Scientist: The target is cell division protein ZapA from Ectothiorhodospiraceae: MSQSSEPVRITIMGKEYHVACPPEERADLFASASLIDERMRELRDGGRVVGAERIAVMVALNLAHEKLECQEELERMKKGGADAPERLHALAERIEQNLGRESDTRPNPETGRPPQS

The starting nanobody, numbered sequentially along its chain, is: QVQLVESGGGLVQAGGSLRLSCAASGFTFSDFALAWFRRAPGKEREFVAAIIPSGGRTYYTDSVKGRFTISRDHAKNTVSLQMNSLRPEDTAVYYCARAESHFNLDRPEGMDYWGQGTRVTVSA

This is the structural model for those sequences.
Amino acid sequence: MSQSSEPVRITIMGKEYHVACPPEERADLFASASLIDERMRELRDGGRVVGAERIAVMVALNLAHEKLECQEELERMKKGGADAPERLHALAERIEQNLGRESDTRPNPETGRPPQS
Amino acid sequence: QVQLVESGGGLVQAGGSLRLSCAASGFTFSDFALAWFRRAPGKEREFVAAIIPSGGRTYYTDSVKGRFTISRDHAKNTVSLQMNSLRPEDTAVYYCARAESHFNLDRPEGMDYWGQGTRVTVSA
């Protein structure tokens, strides 16, 4: 029953954590830990946020903001009947921009928001 | 080493246009909101414009709305400020800054790295 979820060791900011995780989910767990660790080190190096707890909360707030923005974009896609393919293309471009990849520069004509201004 | 390097400042006549650029290096560009601030002679730094990491939201101080446009290019790791319909009161040193948070982007206290600035002079 629970034998497939064995503890896995992850390290964030030099501190170890043990997380129950089945083998098929471990790659995602390590990627998540690596993302958090990188974000926390970047904020620590900036020197404005002091203390691991405050740094972790700021990282969590920033990640939550990114998630909420993605959810808003997905909700706009659900509303777009005839123009849904255009909205899917626009969402893909915004995701690529968030990952630092170059994208097409065509504006999204259907959001009521210009892509940038 | 986090670096923000502004360019594109200069002398321009009122009503003219200028495009500022900020080259970012030493950090994961796509993780951070960026902002432009300016300092006029004898004054404190004031907020001009900000852009969240995705580029999906932008913010402007009231005096530049409709005239200035902030944008970011993830492929080149740059943030730009297109300044149109320039006025003499836009004369200032313009600074690029990296925000520690996606919130309160109009506050200098929320910026953890600053560029050295680029001078913009708008003549009558």

Colleague: All structures and binding effects here are computed rather than measured, so they may be mistaken.

Scientist: What does F103H do in the nanobody's CDR3?

Colleague: The modelled interaction gets much weaker. F103 rests against L61 and H65 on a ZapA helix, and with the smaller, more polar histidine, no reliable pose emerges.

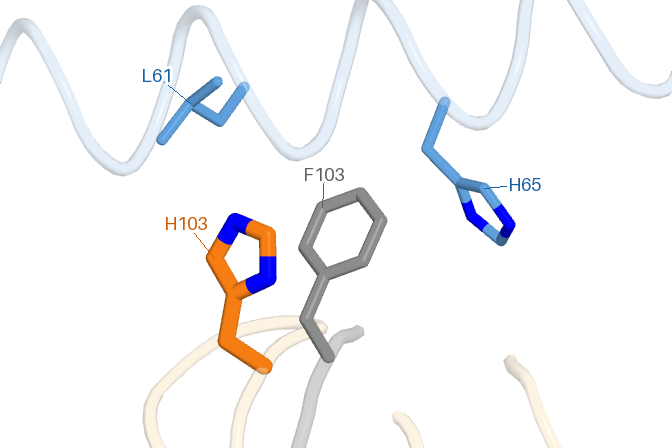
F103H is overlaid on the earlier pose near ZapA L61 and H65, with the old side chain gray, the new one orange and target residues blue. These views use one predicted model apiece and draw its polar contacts as dashes; the text follows the consensus of the predictions, so the two can differ.

Scientist: And lysine there, F103K?

Colleague: Computed binding again goes down sharply, with no dependable pose. Lysine trades the ring for a flexible, charged chain, so both results suggest that ZapA's L61 and H65 prefer a nonpolar partner. F103 stays.

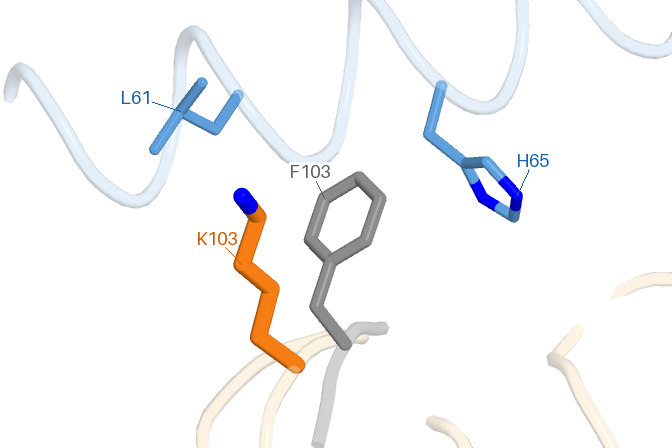
F103K is overlaid on the earlier pose beside ZapA L61 and H65.

Scientist: What about T28R in CDR1, with E100K and S101T in CDR3?

Colleague: That candidate is expected to be a much weaker binder. Originally, T28 hydrogen-bonds to ZapA's E38 and E42, E100 makes a backbone hydrogen bond with its N62, and S101 touches its M58. The new complex is too uncertain to interpret, and no single replacement can be blamed.

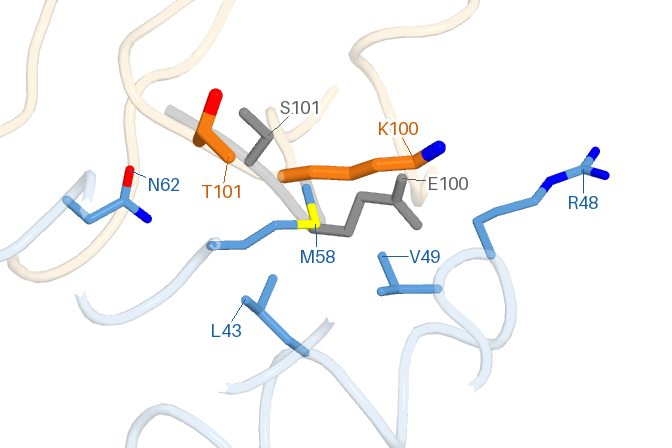
E100K and S101T appear with ZapA L43, R48, V49, M58 and N62.

Scientist: How does S101Y fare alone?

Colleague: It is predicted to destabilize the complex greatly. The small serine fits against ZapA's M58, where a tyrosine ring may lack room, though there is no trustworthy pose to confirm that.

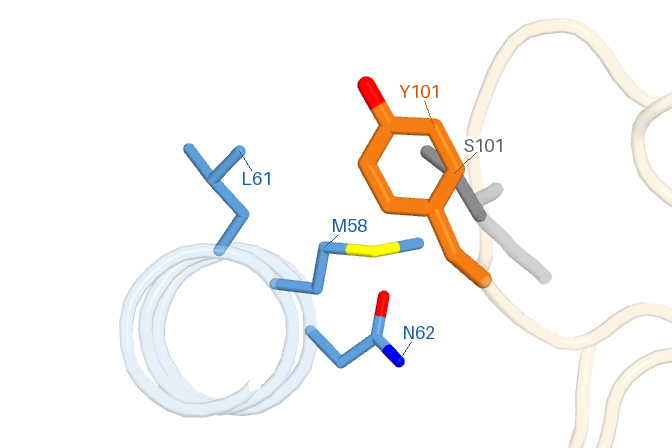
S101Y is shown near ZapA M58, L61 and N62.

Scientist: And S101N?

Colleague: Computed binding goes down, though less than with tyrosine. The placement is again uncertain, but asparagine also exceeds serine in size, consistent with limited space beside ZapA's M58. S101 remains.

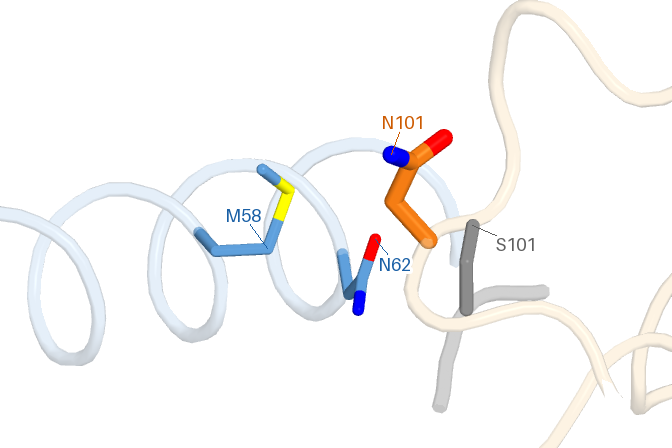
S101N sits beside ZapA M58 and N62.

Scientist: Suppose P53N and T58Q in CDR2 accompany H102Y in CDR3?

Colleague: The combination is computed to be highly unfavorable, so the starting sequence is still the working design. P53 and T58 have no lasting target contacts, whereas H102 nestles among ZapA's N62, H65 and E66, with a backbone hydrogen bond to N62 and a hydrogen bond to H65. Disturbing that arrangement could be costly, but the candidate has no clear pose and doesn't isolate H102Y.

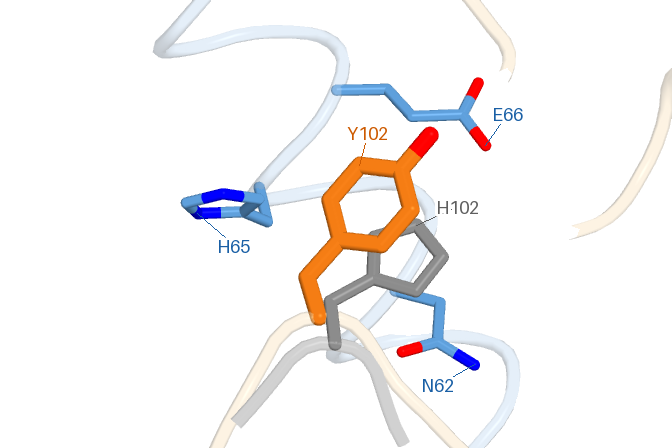
H102Y is drawn with ZapA N62, H65 and E66.

Scientist: What happens with D31N in CDR1?

Colleague: The modelled interaction gets stronger, and D31N enters the working design. Aspartate forms a salt bridge with ZapA's R39 but lies close to its acidic E38 and E42. Neutral asparagine still leans on R39 and hydrogen-bonds to R39 and E42, so relief from repulsion probably outweighs the lost bridge. The pose also shifts, adding a backbone hydrogen bond between binder E109 and target R48.

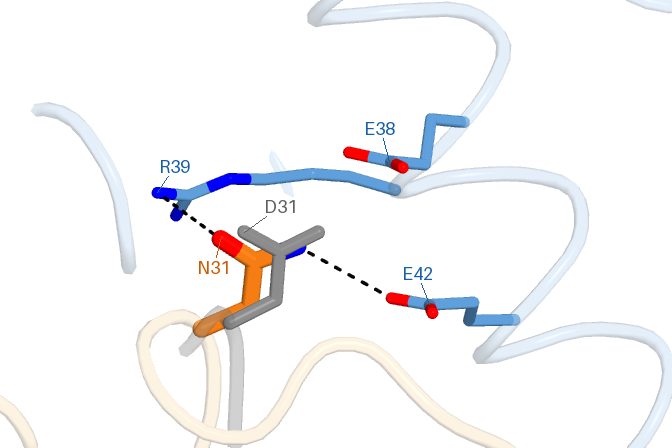
D31N appears among ZapA E38, R39 and E42.

Scientist: How about R98E, at the base of CDR3?

Colleague: Computed binding drops steeply, so R98 is retained. The arginine hydrogen-bonds to the backbone of ZapA's E42. A glutamate side chain cannot donate that bond and may be repelled by this acidic area, although its placement is unresolved.

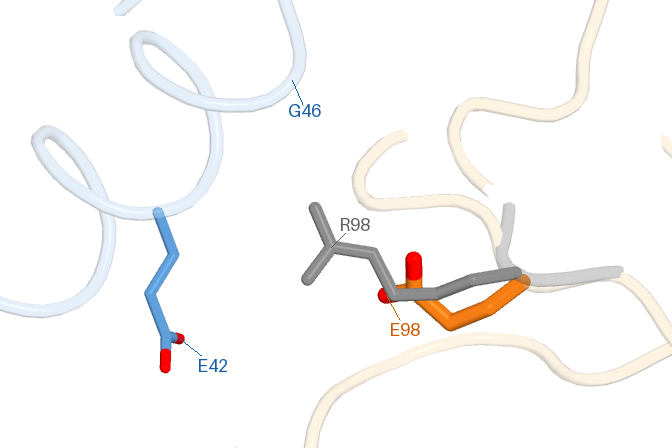
R98E is overlaid on the earlier pose near ZapA E42 and G46.

Scientist: And F32H in CDR1?

Colleague: A much weaker binder is expected, and it is set aside. F32 lies against ZapA's E42. The smaller histidine ring may cover that surface poorly, but no convincing pose is available to check.

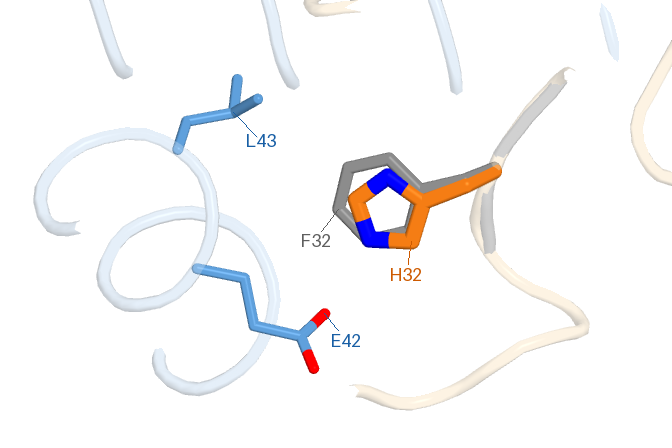
F32H is overlaid on the earlier pose beside ZapA E42 and L43.

Scientist: What does E100I do in CDR3?

Colleague: It is predicted to stabilize the complex greatly and is carried forward. In a shifted pose, isoleucine preserves the backbone hydrogen bond with ZapA's N62 and adds packing against its R48 and M58. Methionine and the hydrocarbon stretch of arginine plausibly suit a branched, nonpolar neighbor better than glutamate.

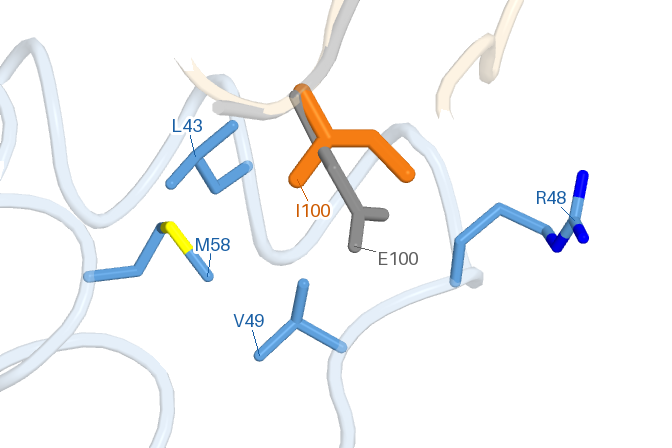
E100I is shown with ZapA L43, R48, V49 and M58.

Scientist: Back in CDR1, what about F32Y?

Colleague: Computed binding is essentially unchanged, so the working design stays as it is. Tyrosine keeps the ring contact with ZapA's E42 and adds a hydrogen bond to it. As the pose adjusts, binder I100 reaches target V49, but binder N31 loses its bond to E42. These changes may cancel.

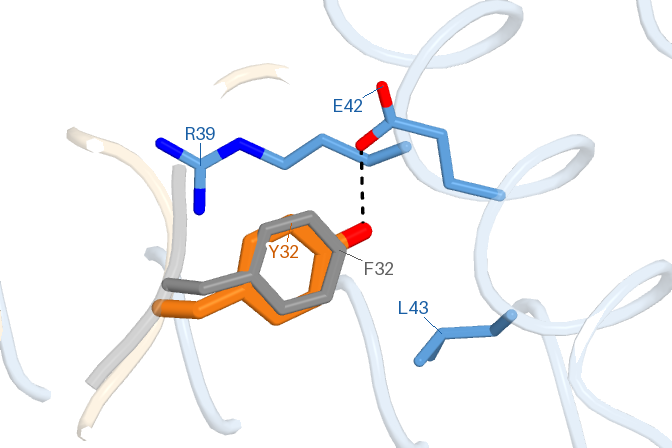
F32Y appears near ZapA R39, E42 and L43.

Scientist: And F27E in the same loop?

Colleague: The modelled interaction holds about level, and the replacement isn't kept. F27 only grazes ZapA's E42, while glutamate brings negative charge near its E38 and E42, and binder T28 loses its hydrogen bonds to them. The repositioned nanobody may compensate, since F32 meets target L43, while P53 touches target E66 and S54 hydrogen-bonds to it.

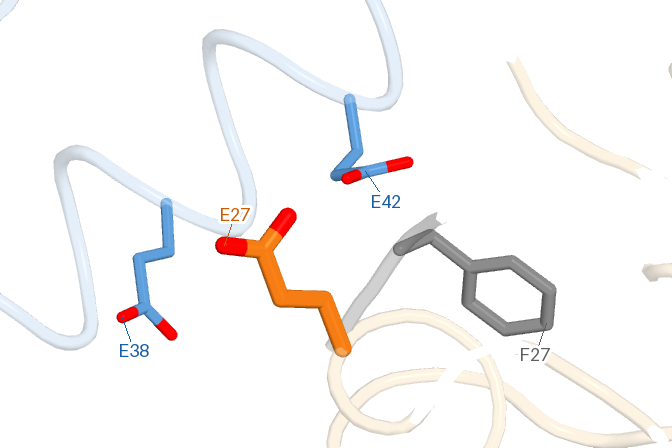
F27E is shown near ZapA E38 and E42, with the old binder overlaid on the new pose.

Scientist: How does I100L compare in CDR3?

Colleague: It is computed to be unfavorable, so I100 stays. The pose moves, and leucine keeps the contact with ZapA's R48 and the backbone bond with its N62 but loses M58. Since these side chains are isomers, shape appears to matter as well as hydrophobicity.

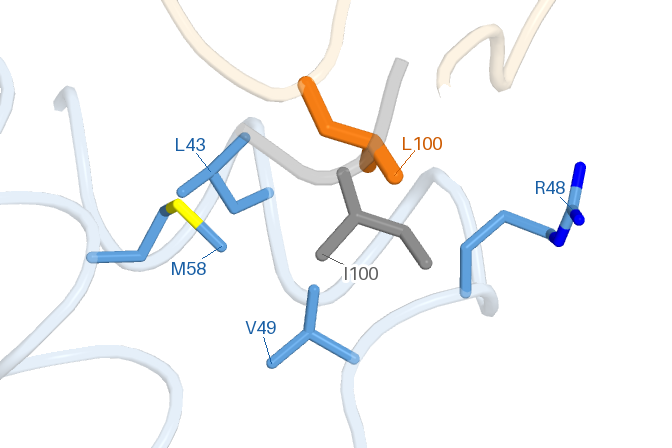
I100L is drawn among ZapA L43, R48, V49 and M58.

Scientist: What about Y59H in CDR2?

Colleague: Computed binding hardly changes, and it isn't adopted. Although the pose shifts, neither side chain consistently engages ZapA, which probably explains the indifference.

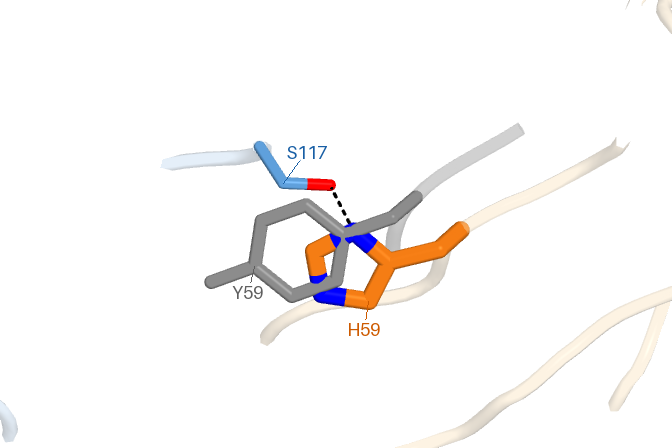
Y59H appears with ZapA S117.

Scientist: What if F32Y comes with G56R and T58D in CDR2?

Colleague: This candidate is expected to be a stronger binder and becomes the working design. G56 only skims ZapA's E69, whereas arginine lies along its E69 and E73 and forms a salt bridge with E69. Position 58 goes from no stable contact to brushing target loop residues E110 through R113. Y32 again hydrogen-bonds to target E42 while N31 loses that bond, and in the shifted pose binder H102 switches its hydrogen bond from target H65 to E66. F32Y alone makes little difference, so the CDR2 replacements probably contribute, but their shares can't be separated.

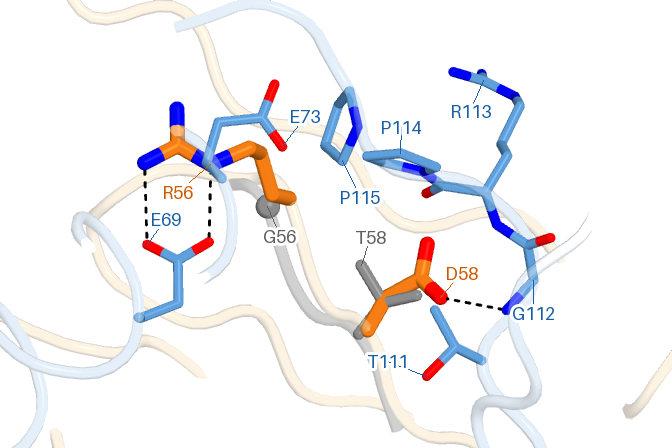
G56R and T58D are shown with ZapA E69, E73 and T111 through P115.

Scientist: And R56L and D58S in CDR2, together with F103E in CDR3?

Colleague: They are predicted to destabilize the complex, and none is kept. Leucine gives up the salt bridge and scarcely reaches ZapA's E69 and E73, while serine loses the faint loop contact. E103 touches and hydrogen-bonds to target H65 but no longer covers L61, and binder I52 leaves H65 as the pose moves. Any of these losses could contribute.

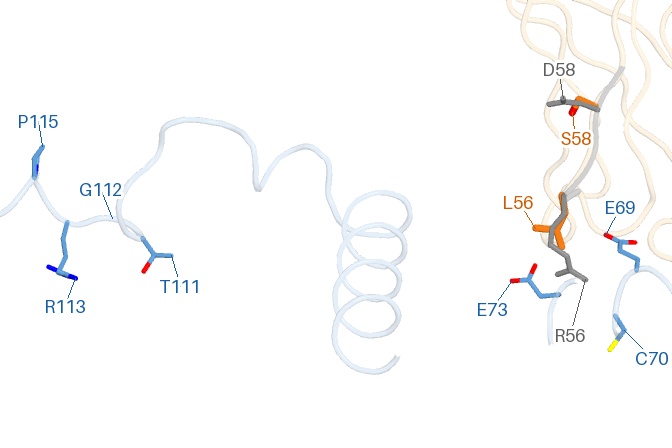
R56L and D58S appear with ZapA E69, C70, E73, T111 through R113, and P115.

Scientist: What does T28E do in CDR1?

Colleague: The modelled interaction is about as strong as before, so T28 remains. Glutamate keeps the backbone hydrogen bond with ZapA's E42, but loses threonine's side-chain bonds and puts like charge near target E38. The contacts don't explain why that costs so little.

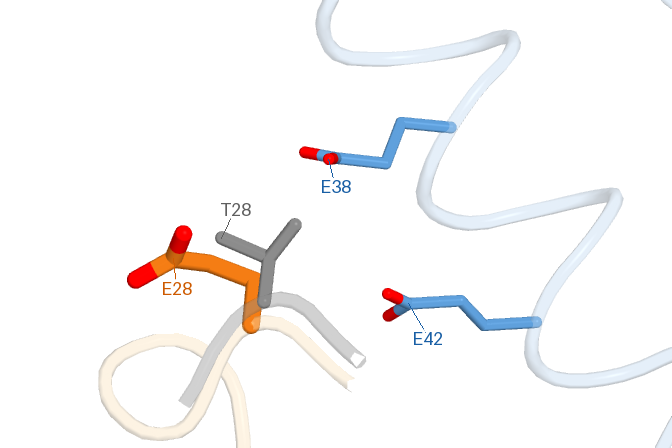
T28E sits beside ZapA E38 and E42.

Scientist: Which design comes out best overall?

Colleague: The one carrying D31N, F32Y, G56R, T58D and E100I, which has a confidently predicted interface and is expected to bind much more strongly than the start: QVQLVESGGGLVQAGGSLRLSCAASGFTFSNYALAWFRRAPGKEREFVAAIIPSGRRDYYTDSVKGRFTISRDHAKNTVSLQMNSLRPEDTAVYYCARAISHFNLDRPEGMDYWGQGTRVTVSA

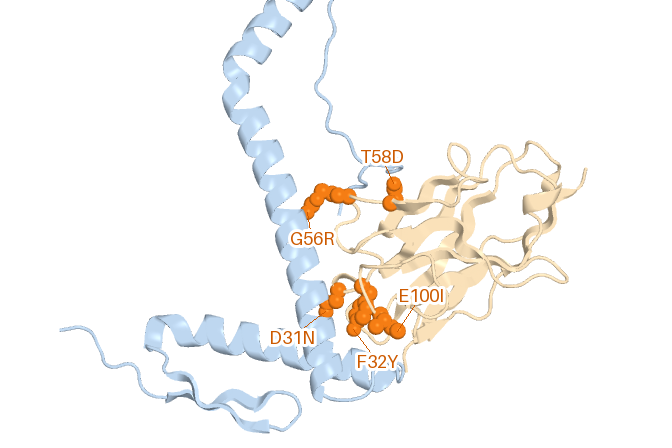
The whole final complex shows ZapA in pale blue and the nanobody in pale orange, with side chains that differ from the start as orange spheres.

Scientist: So what does this target want from a binder?

Colleague: The predictions favor a closely fitted CDR3: isoleucine at 100 against ZapA's R48 and M58, a small serine at 101, histidine at 102 among its N62, H65 and E66, and phenylalanine at 103 over its L61 and H65. Around ZapA's acidic E42, they favor a neutral hydrogen-bonding residue at binder position 31, phenylalanine or tyrosine at 32, and arginine at 98. In CDR2, R56 and R57 pair with target E69 and E72, though neither is assessed alone.

Binder positions 27, 28 and 59 each tolerate a replacement. The predictions argue against enlarging 101, putting polar or charged residues at 103, using leucine at 100 or histidine at 32, and placing acidic side chains at 31, 98 or 100.